# Nanobody substitutions against limonene-1,2-epoxide hydrolase

The target is limonene-1,2-epoxide hydrolase from Acidimicrobiia: MVRPMGSDQDSERLVRDFCDAFVAHDAEALRPFLADDVVYHNIPMDAVEGVDATIAFLAGFLAMCDKLEFDIRHLVARGDVVLTERVDTFTIGQVVAPLPVMGAFEITGGKISAWRDYFDMAQVTKLFASEGAG

Starting nanobody, numbered sequentially along the chain: QVQLQESGGGLVQPGGSLRLSCAASGSIGFIFKWGWYRQPPGKQREWVATILIFDIPLYADSVKGRFAISRDNAKNTVYLQMNDLKPEDTAVYYCNAQPGTRESWGQGTQVTVSS

In silico complex, binder last:
């Protein structure tokens, strides 16, 4: 069976561009990447359904952070599924918190329709507890 | 719209403990941060503690090591455990929640630390 040339590359480019777009620190810049019915799920938390709710969530998260960077360690794209191993580093005041994350993205109509991030919530809490930021 | 209801205030002796609760109801959505503020008698409202996404807590210097903020997402409730209470902790305590860019405030609960 021959897979269409470029479908893996298109999916990879979409997800890489999406992750890079966080540098702008503007949640509305992320909207073009997301399907109207996207489901955004940080697995330790409840899912967020729909593009408006997802953008609102991301806007709140970006407003909390002074800086957010996604470092993709590995990426595998197959058709409309992209898997990433990342270190997401967010800065709040004096605390710089690198968080290992495994992400899964599903793509529909050239847009991200599902985004699931798997990570250990206790690592986040531990990083901030050692600084006692205030 | 999110409605907030505080509880747990009261009269306590110095060195004592109280646990404040604040429950959210209505069209809640996702709440990125909860906060506790207090207004001592005759003074401006001041920040006490915040809990952010991923349960990251932040505290004012005056309460570090004595107060602990926590949340229970299943109950849409934030807590403030106040230990080793001092007379200067006497105030009306208000909870605050920010679902998105708009914030909501509770009506306040009185905490009085007196011997």
């Amino acid at each position: 069976m021959v897979r269409p040339m470029g479908s893996d590359q298109d999916s990879e480019r979409l997800v890489r561009d999406f992750c890079d777009a966080f540098v702008a620190h503007d949640a509305e810049a992320l909207r073009p990447f997301l399907a109207d019915d996207v489901v955004y799920h940080n697995i330790p938390m409840d899912a967020v359904e729909g593009v408006d709710a997802t953008i609102a969530f991301l806007a709140g998260f970006l407003a909390m952070c002074d800086k957010l960077e996604f470092d993709i360690r590995h990426l595998v794209a197959r058709g409309d599924v992209v898997l990433t191993e990342r270190v997401d580093t967010f800065t709040i005041g004096q605390v710089v918190a690198p968080l290992p994350v495994m992400g899964a993205f599903e793509i529909t109509g050239g847009k991200i329709s599902a985004w699931r991030d798997y990570f250990d919530m206790a690592q986040v809490t531990k990083l901030f507890a050692s600084e006692g930021a205030g | 719209q999110v409605q907030l209801q505080e509880s747990g205030g009261g009269l306590v002796q110095p060195g004592g403990s109280l646990r404040l609760s604040c429950a959210a109801s209505g069209s809640i959505g996702f709440i990125f941060k909860w906060g506790w503020y207090r207004q001592p008698p005759g003074k401006q409202r001041e920040w006490v503690a915040t809990i952010l996404i991923f349960d990251i807590p932040l505290y004012a210097d005056s309460v570090k090591g004595r107060f602990a903020i926590s949340r229970d997402n299943a109950k849409n409730t934030v807590y403030l455990q106040m230990n080793d209470l001092k007379p200067e902790d006497t105030a009306v305590y208000y909870c605050n929640a920010q679902p998105g860019t708009r914030e909501s405030w509770g009506q306040g609960t009185q905490v009085t630390v007196s011997s």

All structures and outcomes here are computational predictions, not laboratory measurements.

## F30Y, Y59N and Q98L

With F30Y, Y59N and Q98L, the variant ranks better than the starting design and becomes the template, the design on which further substitutions are made. In CDR1, Y30 keeps target F57 but loses M45, while binder F32 gains target M64. N59 in CDR2 gives up a marginal contact. In CDR3, Q98 had no stable partner, whereas L98 meets target A63 and M64. Leucine plausibly suits this nonpolar helical surface, though its contribution is not isolated.

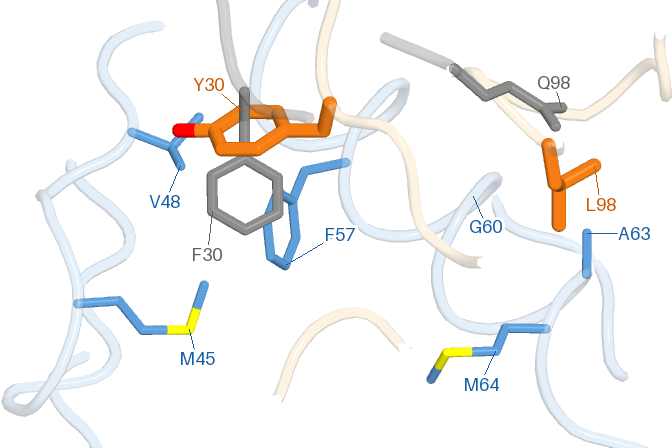
F30Y and Q98L, with old side chains in gray, new ones in orange and target residues, including F57, A63 and M64, in blue. Only one of the repeated predictions is pictured each time, with dashes for its possible hydrogen bonds; some don't hold up in repeat predictions, and the text doesn't count them.

## I56L and L58A

The CDR2 pair I56L and L58A ranks worse than the template. I56 lay against target V124 and F128, while L58 had no consistent contact. The variant cannot be placed reliably, so the contacts leave the cause open.

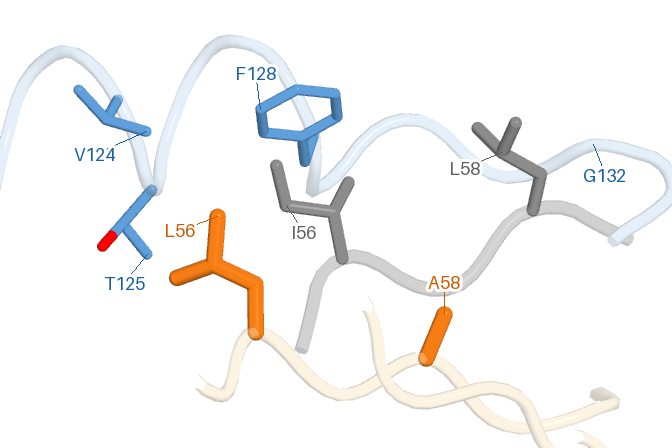
I56L and L58A near target V124, T125 and F128.

## F54L and I56V

F54L with I56V, also in CDR2, gives a predicted gain, and both enter the template. L54 retains target M45, M121 and V124 and trades F61 for F119. V56 holds target V124 and F128 with a smaller side chain, and binder Y30 picks up target V48. These modest shifts do not clearly explain the gain, and neither substitution can be credited alone.

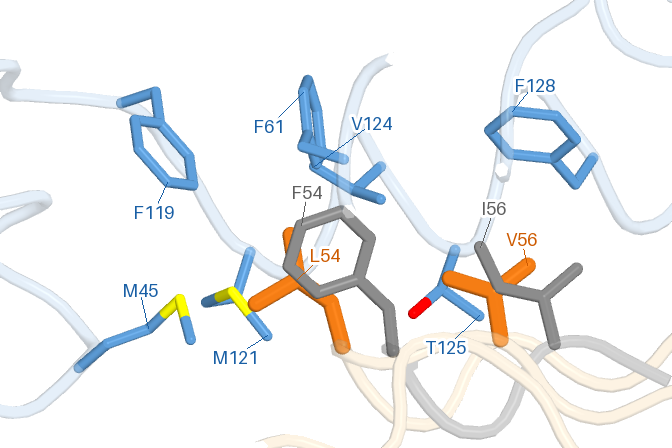
F54L and I56V among target M45, F119, M121, V124 and F128.

## N59P

N59P leaves the ranking about level, and the template keeps N59. Neither side chain engages the target consistently, which probably explains why even a rigid proline is tolerated.

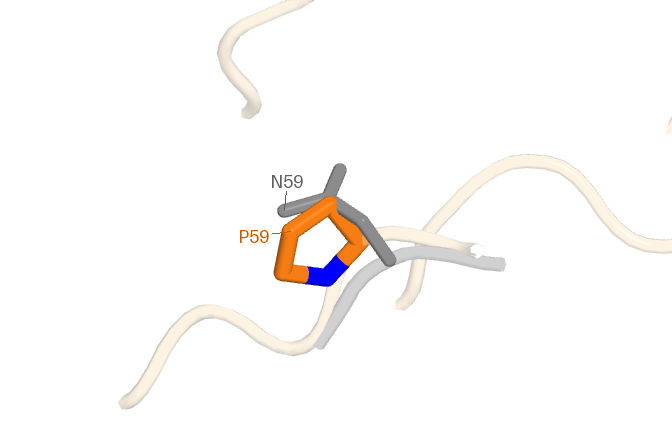
N59P, with no target residue close enough to draw.

## F32M, V56W and G100N

Predicted affinity decreases sharply with F32M, V56W and G100N. In the template, F32 spans target F57, G60, F61 and M64, V56 meets V124 and F128, and G100 in CDR3 grazes G60 and A63. The variant has no dependable placement. Losing the ring at 32 or crowding either smaller position could be responsible.

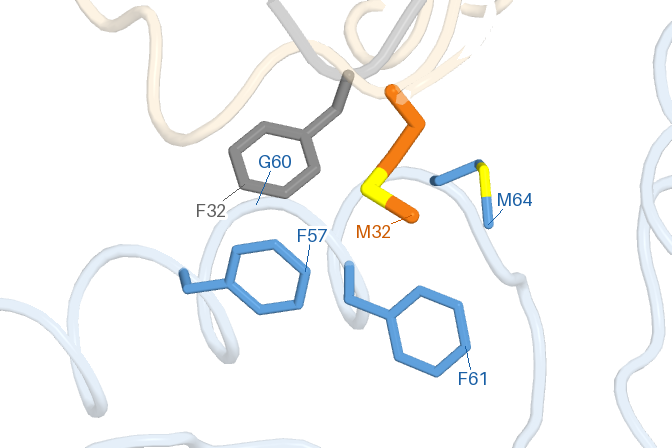
F32M beside target F57, G60, F61 and M64.

## F32Y, L58F and G100A

The variant carrying F32Y, L58F and G100A ranks far worse, and its binding mode is uncertain. Tyrosine adds a hydroxyl where F32 meets a nonpolar surface, phenylalanine enlarges a residue now touching target F128, and alanine adds a methyl near target G60 and A63. Any of these might disturb the fit.

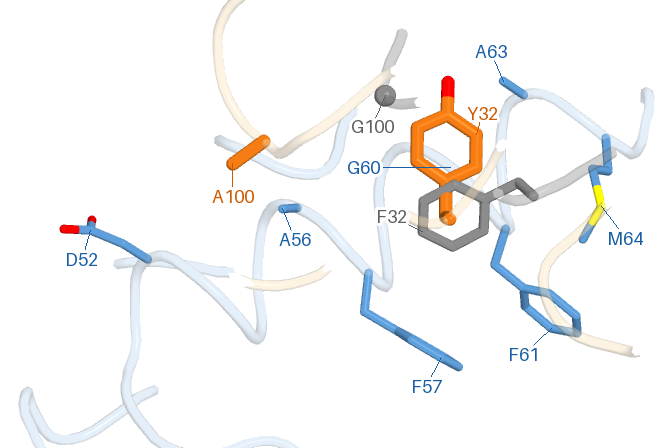
F32Y and G100A near target F57, G60, F61 and A63.

## Y30G and L54Y

Y30G with L54Y brings a large predicted loss. Glycine gives up the contacts of Y30 with target V48 and F57. Y54 hydrogen-bonds to target N42 and touches M45, F61 and M121, but loses F119 and V124. The new bond apparently cannot offset the combined changes.

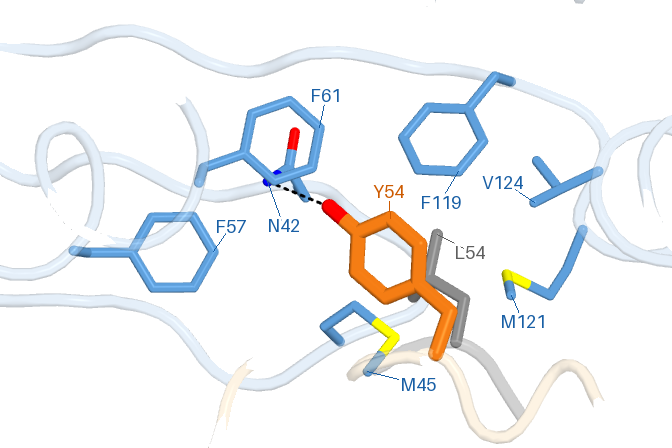
L54Y among target N42, M45, F61 and M121.

## L54W

L54W alone is expected to give a much stronger binder, and it joins the template. Tryptophan keeps target M121 and V124, leaves M45 and F119, and reaches F61, M64, F90, I92 and F128. Its broad indole ring likely fills the hydrophobic space between the target's helices and strand more completely than leucine.

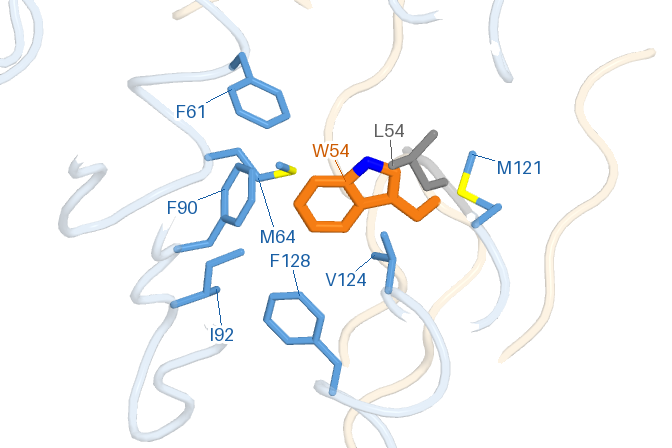
L54W surrounded by target F61, M64, F90, I92, M121, V124 and F128.

## F32Q, I53T and L58M

The modelled interaction gets much weaker with F32Q, I53T and L58M, and no trustworthy arrangement emerges. I53 in CDR2 rested on target M45, F57 and M64, and L58 on F128. Placing polar groups at both 32 and 53, facing hydrophobic residues, is a plausible cause.

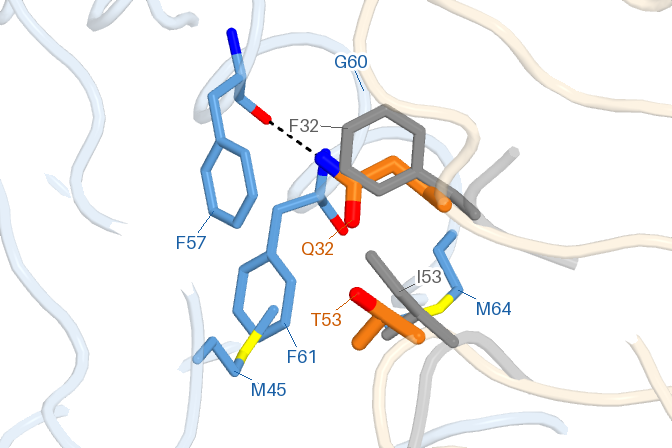
F32Q and I53T near target M45, F57, F61 and M64.

## W54L, L58W and P99A

Together, W54L, L58W and P99A rank about the same as the template, which stays unchanged. L54 falls back to target M45, F119 and M121, and binder I53 loses target M64. W58 keeps target F128 and adds E131, while position 99 in CDR3 remains disengaged. Since L54W on its own ranks far better, the other substitutions may compensate for its reversal, perhaps through the larger ring at 58.

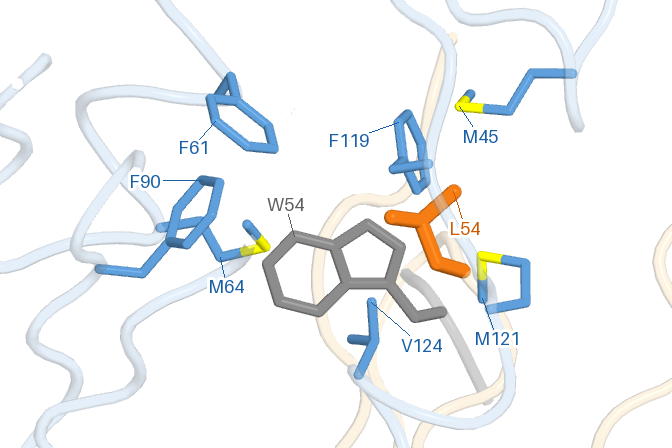
W54L among target M45, F90, F119 and M121.

## Y30R, F32A and L52Q

Y30R, F32A and L52Q produce a steep predicted loss, with no reliable docking position. In the template, Y30 and F32 both touch target F57, and L52 in CDR2 meets target M64, I92 and F128. Introducing a charge, removing a ring and adding an amide probably leave these nonpolar surfaces poorly matched.

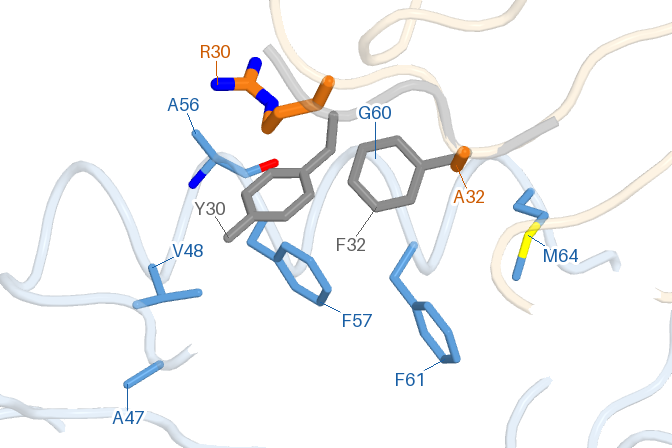
Y30R and F32A near target V48, F57 and F61, with the variant overlaid on the template's pose.

## Y30I, W54F and T101L

With Y30I, W54F and T101L, predicted affinity decreases greatly. I30 keeps target F57 but loses V48. F54 touches target M45, F61 and M121, giving up M64, F90, I92, V124 and F128. In CDR3, L101 retains target A59 but loses A63. Coverage shrinks at every substituted position, suggesting that hydrophobicity needs the matching shape.

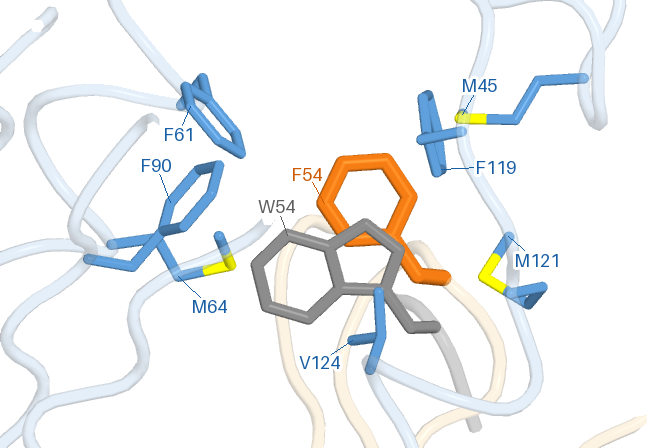
W54F among target M45, F61, F90 and M121.

## W54V, V56M and L98V

The combination of W54V, V56M and L98V ranks far worse and cannot be positioned with confidence. Valine is much shorter than the tryptophan that reached target F90 and I92. The variant also lengthens the side chain facing target V124, T125 and F128 and shortens the one facing A63 and M64, so the cause is unresolved.

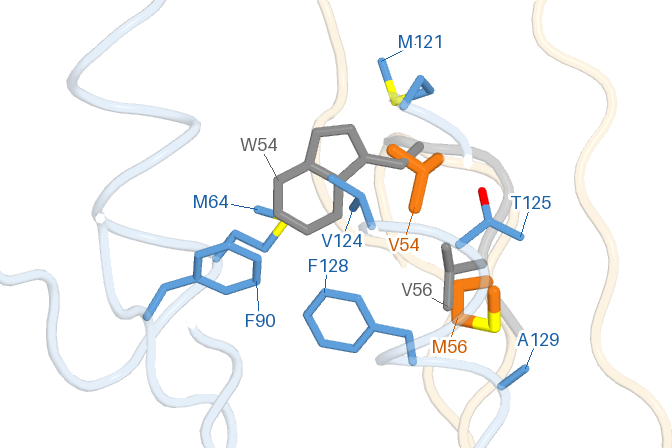
W54V and V56M near target F90, M121, V124 and F128.

## F32I

On its own, F32I is expected to make a much weaker binder. Isoleucine keeps target G60 and M64 but loses the aromatic F57 and F61. Binder L52 also loses target M64 and I92, and L98 loses A63, although W54 gains F119. The flat phenyl ring seems both to match its aromatic partners and to help seat the other loops.

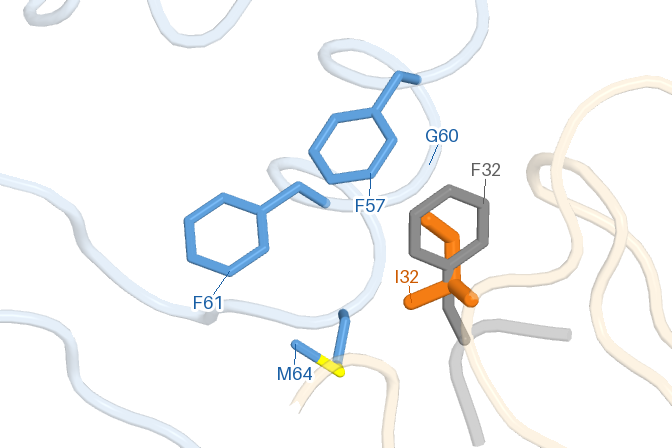
F32I beside target F57, G60, F61 and M64.

## I53T

I53T alone makes the modelled interaction much weaker. Threonine retains target M64 but loses M45 and F57, and binder Y30 picking up M45 does not rescue the variant. Both side chains are β-branched, so the loss likely reflects threonine's shorter reach and its hydroxyl in a nonpolar setting.

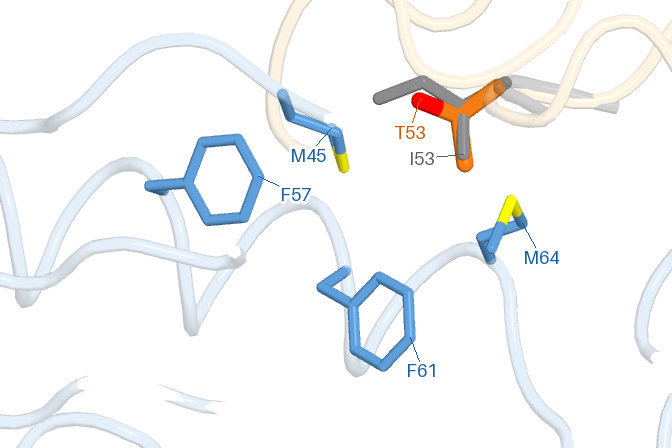
I53T near target M45, F57 and M64.

## The final design

The best design is the template established by L54W. It carries F30Y, F54W, I56V, Y59N and Q98L, ranks far better than the start, and has a confidently predicted interface.

Final sequence: QVQLQESGGGLVQPGGSLRLSCAASGSIGYIFKWGWYRQPPGKQREWVATILIWDVPLNADSVKGRFAISRDNAKNTVYLQMNDLKPEDTAVYYCNALPGTRESWGQGTQVTVSS

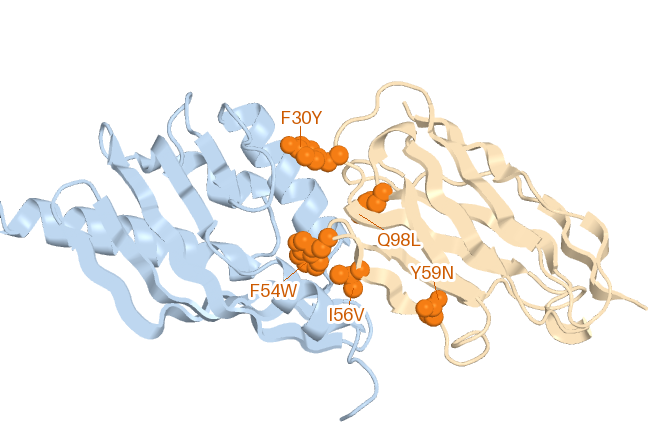
The final complex, with the target pale blue, the binder pale orange and side chains that differ from the start as orange spheres.

## What this target wants

The predictions favor closely fitted hydrophobic side chains. Single substitutions give the firmest support to binder W54, reaching from the target's helices to F90 and I92; F32, against target F57, G60, F61 and M64; and I53, against target M45, F57 and M64.

Support for the surrounding positions comes only from combined substitutions. The favored design places Y30 against target V48 and F57, aliphatic L52, V56 and L58 around target F128, and L98 and T101 beside target A63. Position 59 tolerates proline, and tryptophan at 58 merits testing alone.

The predictions argue against replacing F32, since every variant that does so ranks far worse, and against a shorter, polar residue at 53. They also discourage shrinking W54 without compensation, or trading nonpolar coverage for a lone hydrogen bond.